User: Which part of the target's surface does this binder cover? The target is a SUF system NifU family Fe-S cluster assembly protein from the Microgenomates group, possibly just one domain of it, and the binder is a 70-residue minibinder.

Target sequence: MLDRVYKDFLLDHYRNPRNNGHLKKKTHSASLYNAMCGDRIHLEILLSDDTVQDASFTGEGCVISTASASLLTSFIKNKKISELNNLTRKSMIDLVGIEVSPGRIKCLLLPYEALKKALE

Starting binder: NHYNFSEEQLAEAERIAREVVAEAARRGMSRREALRRLRRIARRKGFDEQYYTFIKNMVEFLLDEEEAAQ

Here is the predicted structure of the unmutated complex.
């Protein structure tokens, strides 16, 4: 299962999420709500010259969804929109780096789904 | 953090979450029993619902990892 070091890593992203807040300028945004667990996310992105200049999120969620949003928003900075369009659910699972049950997979993927929605 | 919890609040929340999980392991407590204990701690210490939920999410994560251990 998760070793102690990796559990502490995810809890750190939960306690101190990176990119938590609102952007001064944004070009894309989306909000999603997971009715099954009550988690919600609002994602904001500033795209300029097809490159992510900044990203942020707000919301309320469990450890996994919050850590996932923290990791995703950090990961996509300086990526081109073509790289964002190529992200998959597997890419997201690999980014967060945990094995998840079917009941947890929706928490892990909520920020990814918000990103896909923001880019539509 | 977006809740504006102080450094002291963040440290206390994690300490309480880990203590509840450790006690649950020692006594064989169910998830429901562990969360009931957390609620009693929260009432005694006067935590609001936001701070309680913050701690509860850590307890649930840690309990899930204990249950998944093989």
């Amino acid at each position: 299962m998760l070793d102690r070091v990796y559990k502490d890593f995810l809890l750190d992203h939960y306690r101190n999420p990176r990119n938590n807040g609102h952007l001064k300028k944004k070009t894309h945004s989306a909000s999603l709500y997971n009715a099954m667990c009550g988690d919600r996310i609002h994602l904001e992105i500033l795209l300029s010259d097809d490159t992510v200049q900044d990203a942020s999120f707000t919301g309320e969620g469990c450890v996994i969804s919050t850590a996932s949003a923290s990791l995703l928003t950090s990961f996509i900075k300086n990526k081109k929109i073509s790289e964002l369009n190529n992200l998959t659910r597997k890419s997201m699972i690999d980014l967060v780096g945990i094995e998840v049950s079917p009941g947890r997979i929706k928490c892990l993927l909520l920020p990814y789904e918000a990103l896909k929605k923001a880019l539509e | 953090n977006h809740y504006n919890f102080s450094e002291e609040q963040l440290a206390e929340a994690e300490r309480i979450a880990r203590e509840v999980v450790a006690e649950a392991a020692r006594r064989g407590m169910s998830r429901r029993e562990a969360l009931r204990r957390l609620r009693r701690i929260a009432r005694r210490k006067g935590f609001d619902e936001q701070y309680y939920t913050f701690i509860k999410n850590m307890v649930e994560f840690l309990l899930d990892e204990e249950e998944a251990a093989q």

Model: It covers the target helix carrying Lys7, Asp8, Leu10, Leu11, Tyr14 and Arg15, the loop after it, and a neighboring stretch from Gly61 to Ile64. The binder meets this surface mainly with its first and third helices. All structures and outcomes here are computed, so they are plausible but untested by experiment. Each mutant is compared with the template, meaning the best design so far.

User: In the binder's third helix, Phe54 lies against the target's Tyr14 and Arg15, with a backbone hydrogen bond to Tyr14. What does F54L do?

Model: The modelled interface deteriorates, so the template stays. Leu54 still touches Tyr14 but loses the hydrogen bond and the Arg15 contact. A broad ring probably spans these two residues better than a short, branched side chain.

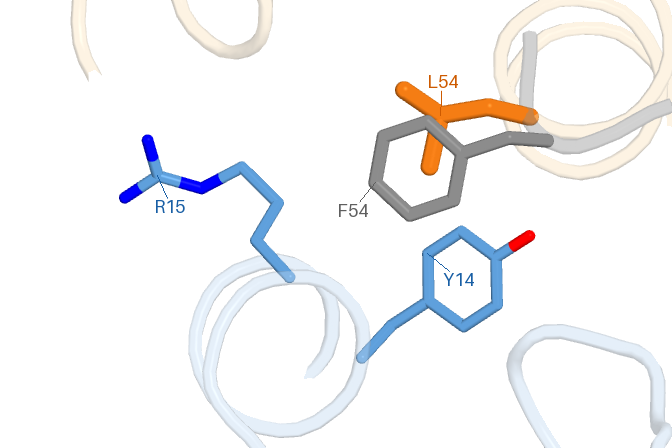
F54L beside the target's Tyr14 and Arg15, with the old side chain in gray, the new one in orange and target residues in blue. Dashes in these pictures mark polar contacts in a single prediction; a bond that most other predictions lack is treated as absent in the text.

User: Further along that helix, Ala68 has no lasting contact with the target. What about A68P?

Model: Predicted binding is essentially unchanged, and the swap is not kept. Pro68 makes no steady contact either, while the binder's Phe61 and Glu65 lose touch with the target's Leu2. Proline disrupts helices, but that may cost little so near the chain's end.

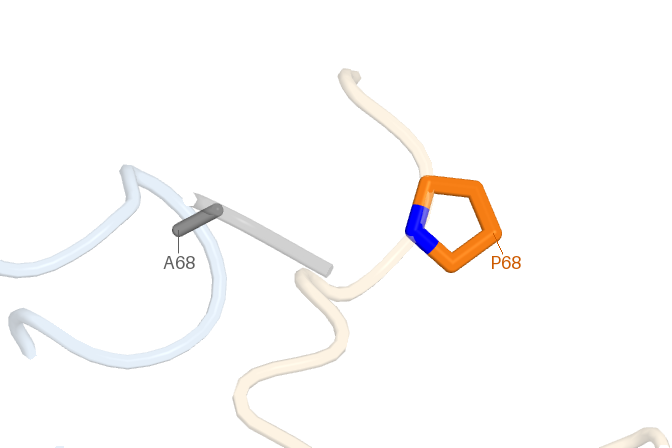
A68P, with the old binder laid onto the new pose and no target residue near enough to draw.

User: And A68V, at the same spot?

Model: This is computed to be neutral, so alanine stays. Valine also finds no regular partner, and the binder's Glu65 slips off the target's Leu2. Position 68 seems to lie outside the working interface.

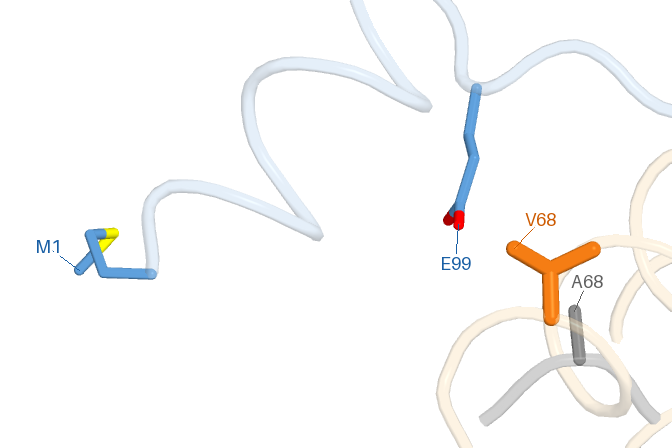
A68V, shown with the target's Met1 and Glu99.

User: The binder's Phe61 nestles among the target's Leu2, Lys7, Leu10, Leu11, Val63 and Ile64. How does F61Y fare?

Model: It is predicted to diminish binding and is dropped. Tyr61 keeps those neighbors except Leu2, which the binder's Glu65 also loses. The pocket is largely hydrophobic, so the likely cost is burying a hydroxyl without a hydrogen-bond partner.

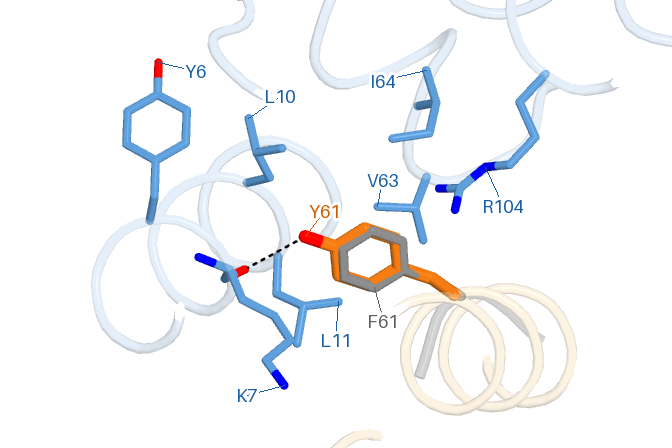
F61Y among the target's Tyr6, Lys7, Leu10, Leu11, Val63, Ile64 and Arg104.

User: In the binder's first helix, Arg18 forms a salt bridge with the target's Asp8. What happens with R18Y?

Model: The modelled interface improves, and this mutant becomes the template. Tyr18 hydrogen-bonds to Asp8 and also rests against the target's Leu11. Keeping a polar link while covering hydrophobic surface is probably worth more than an exposed salt bridge.

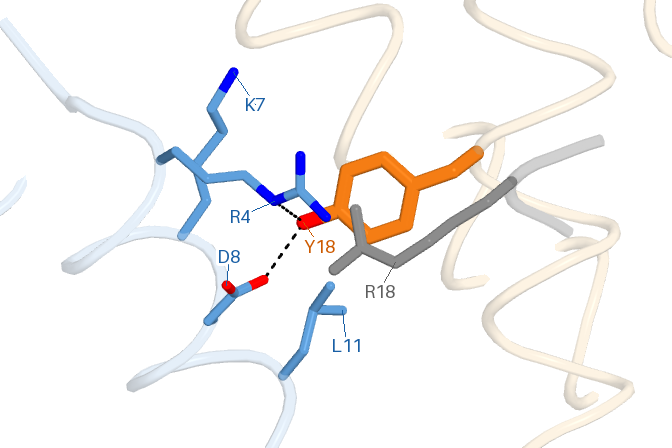
R18Y with the target's Arg4, Lys7, Asp8 and Leu11.

User: The binder's Glu65 leans on the target's Leu2 and Lys7. Does E65Q matter?

Model: The swap has no appreciable effect on predicted binding and is not carried forward. Gln65 touches the same two residues, suggesting that the negative charge is dispensable here.

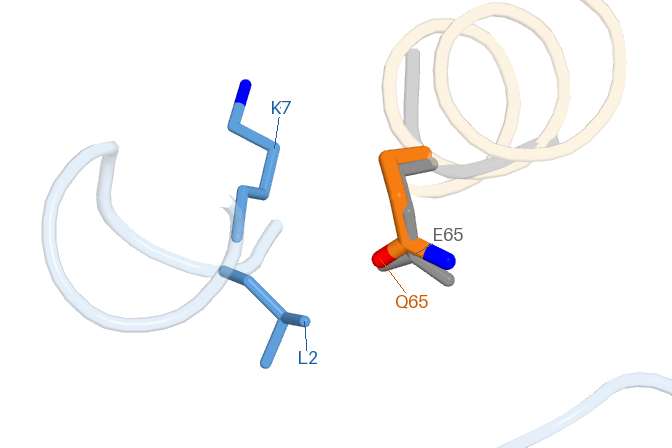
E65Q next to the target's Leu2 and Lys7.

User: The binder's own Leu10, in its first helix, touches the target's Arg15. What comes of L10K?

Model: It is predicted to boost binding, and it joins Tyr18 in the template. Lys10 still lies along Arg15 and adds hydrogen bonds to that residue's backbone and to the target's Asn16. Lysine's slender, flexible chain may place its amino group especially well at the end of the target helix.

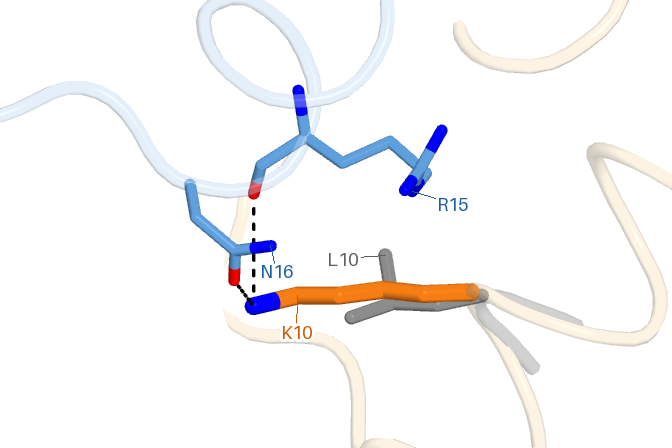
L10K beside the target's Arg15 and Asn16.

User: The binder's Leu62 only grazes the target's Lys7 and Leu11. What about L62R?

Model: That swap is computed to be unfavorable, so leucine remains. Arg62 forms a salt bridge with the target's Asp8 and contacts Leu11, but the binder's Tyr18 loses its hold on both. The arginine appears to displace a more useful interaction.

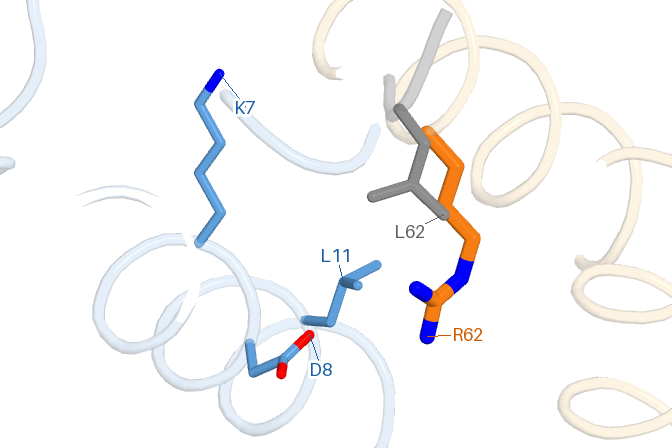
L62R with the target's Lys7, Asp8 and Leu11.

User: In the current template, His2 in the binder's opening loop rests on the target's Glu60. How does H2E turn out?

Model: The modelled interface is about as good as before, and the template is unchanged. Glu2 merely brushes the target's Asn20. Elsewhere, the binder's Phe61 and Glu65 touch the target's Leu2, with Glu65 hydrogen-bonding to its backbone, but there is no net gain. These peripheral contacts seem to count for little.

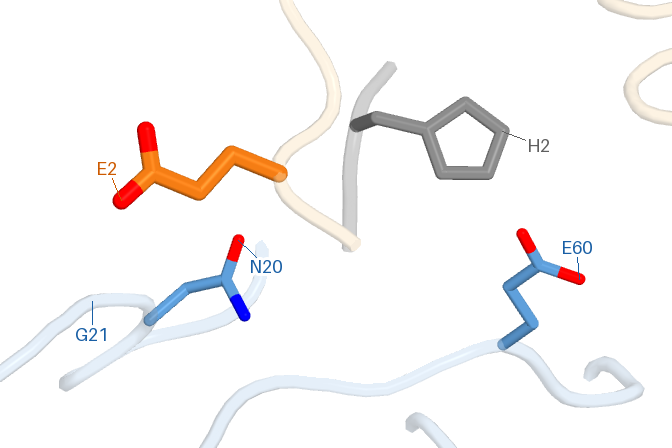
H2E near the target's Asn20, Gly21 and Glu60.

User: The binder's Lys10 lies on the target's Arg15 and hydrogen-bonds to its backbone and to Asn16. What does K10E do?

Model: Binding is predicted to diminish, so lysine stays. Glu10 retains the Arg15 contact and a hydrogen bond to Asn16 but loses the backbone bond. A carboxylate cannot donate a hydrogen bond to a backbone carbonyl, which may be part of the cost.

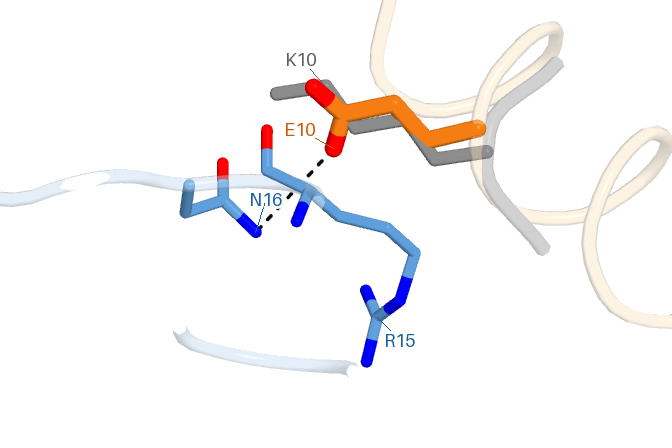
K10E beside the target's Arg15 and Asn16.

User: And K10R, replacing the same lysine at the target's Arg15 and Asn16?

Model: The modelled interface deteriorates sharply, and the swap is discarded. Arg10 makes the same set of contacts as lysine, so these don't explain the loss. Its bulkier tip may fit poorly beside Arg15, but that is a guess.

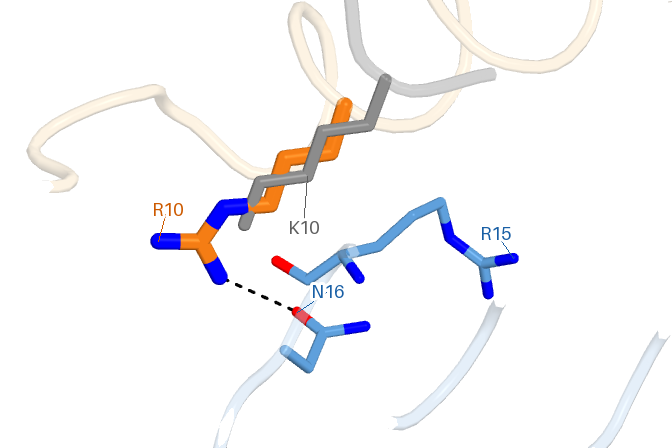
K10R with the target's Arg15 and Asn16.

User: With Tyr18 and Lys10 in the template, the binder's Phe61 sits among the target's Lys7, Leu10, Leu11, Val63 and Ile64. How does F61Y fare in this setting?

Model: It is again computed to be unfavorable, and phenylalanine is retained. This time tyrosine keeps every neighbor, which points to the buried hydroxyl, more than the earlier loss of Leu2, as the likely problem.

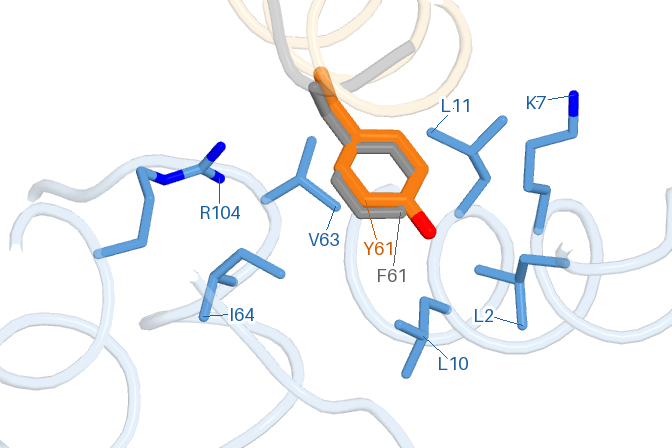
F61Y surrounded by the target's Leu2, Lys7, Leu10, Leu11, Val63, Ile64 and Arg104.

User: Ala11, in the binder's first helix, has no consistent contact with the target. What about A11D?

Model: This swap is predicted to boost binding and enters the template. Asp11 forms a salt bridge with the target's Arg15. The binder's Glu7 gains one too, while its Met58 loses contact with that arginine. Arg15 probably settles into a cluster of acidic side chains that complements its charge.

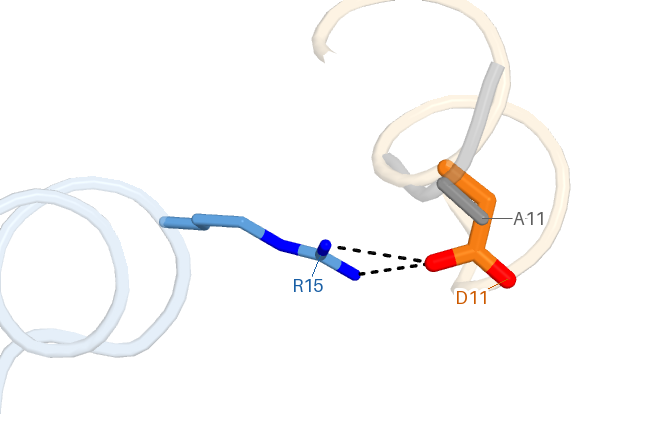
A11D beside the target's Arg15.

User: With Asp11 next door, what does K10L do? It replaces the lysine that bonds to the target's Asn16 and the backbone of Arg15.

Model: The modelled interface deteriorates, so Lys10 is kept. Leucine touches Arg15 but makes neither hydrogen bond, and the binder's Tyr3 loses contact with the target's Pro17. Lysine's advantage thus appears to persist alongside Asp11.

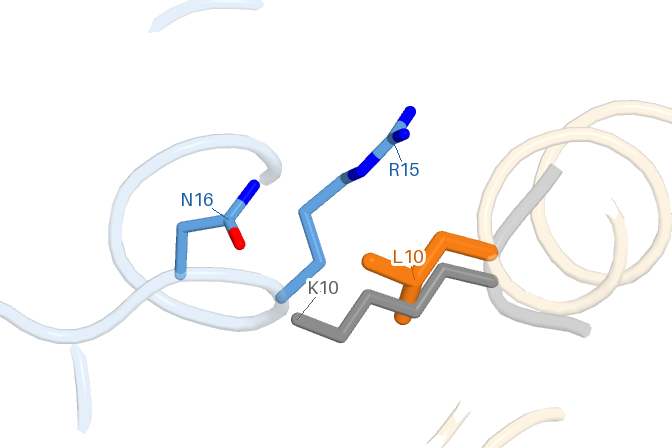
K10L next to the target's Arg15 and Asn16.

User: Tyr3, in the binder's opening loop, rests on the target's Pro17. What is the effect of Y3H?

Model: It is computed to make little difference, and tyrosine stays. His3 keeps Pro17, touches the target's Tyr14 and hydrogen-bonds to its backbone. The new bond may simply replace one with water, leaving no clear gain.

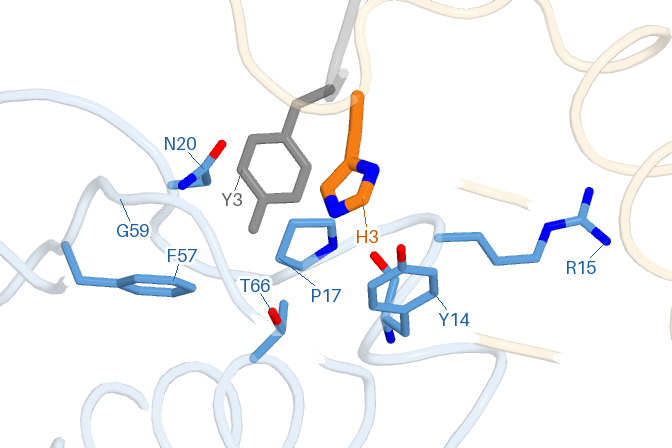
Y3H with the target's Tyr14, Arg15, Pro17, Asn20, Phe57, Gly59 and Thr66.

User: Asn57, in the binder's third helix, touches the target's Tyr14 and Cys62 and hydrogen-bonds to Tyr14 and the backbone of Gly61. How does N57R do?

Model: Predicted binding holds roughly level, so the swap is not adopted. Arg57 keeps the Gly61 bond and lies against Tyr14, Gly61 and Cys62, trading the Tyr14 hydrogen bond for a salt bridge with the target's Glu60. The binder's Glu65 and Ala69 also reach the target's Leu2 and Met1, respectively. Gains and losses may cancel.

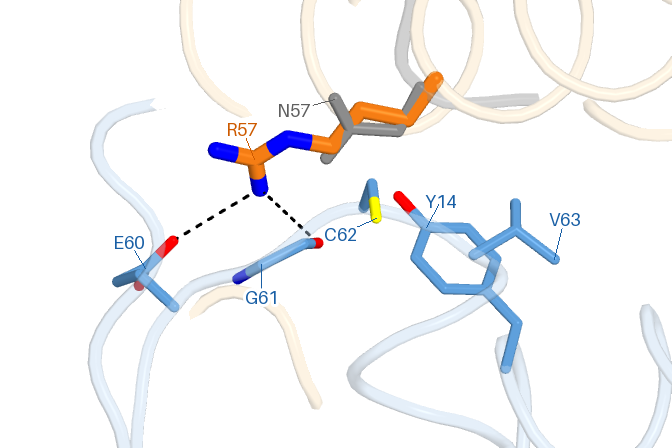
N57R with the target's Tyr14, Glu60, Gly61, Cys62 and Val63.

User: Which design comes out best overall?

Model: The template carrying R18Y, L10K and A11D. Its modelled interface improves greatly over the starting one and is predicted with confidence.

Final binder: NHYNFSEEQKDEAERIAYEVVAEAARRGMSRREALRRLRRIARRKGFDEQYYTFIKNMVEFLLDEEEAAQ

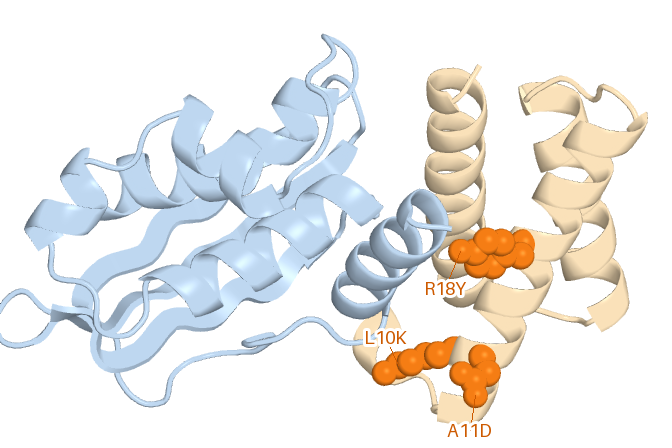
The whole final complex, with the target in pale blue, the binder in pale orange and the side chains that differ from the start as orange spheres.

User: So what does this target want from a binder?

Model: The predictions favor a hydrophobic center with a well-matched polar rim. At the center, the binder's Phe61 fills the pocket around the target's Leu10, Leu11, Val63 and Ile64, while Phe54 covers Tyr14 and Arg15. The binder's Met58 lies between them, though no swap tests it. Position 57 accepts either asparagine or arginine, both of which bond to the backbone of the target's Gly61.

On the rim, they favor tyrosine at binder position 18, which in the final model reaches the target's Arg4, Asp8 and Leu11. The target's Arg15 is best met by acidic side chains, with Asp11 joining the binder's Glu7 and Glu14. Position 10 prefers lysine, bonded to the target's Asn16 and the backbone of Arg15. Binder positions 2, 3, 65 and 68 are indifferent to the swaps tried.

The predictions argue against a hydroxyl on the ring at binder position 61, shrinking Phe54 to leucine, and an arginine at 62 that competes with Tyr18. At position 10 they disfavor leucine, glutamate and, most strongly, arginine.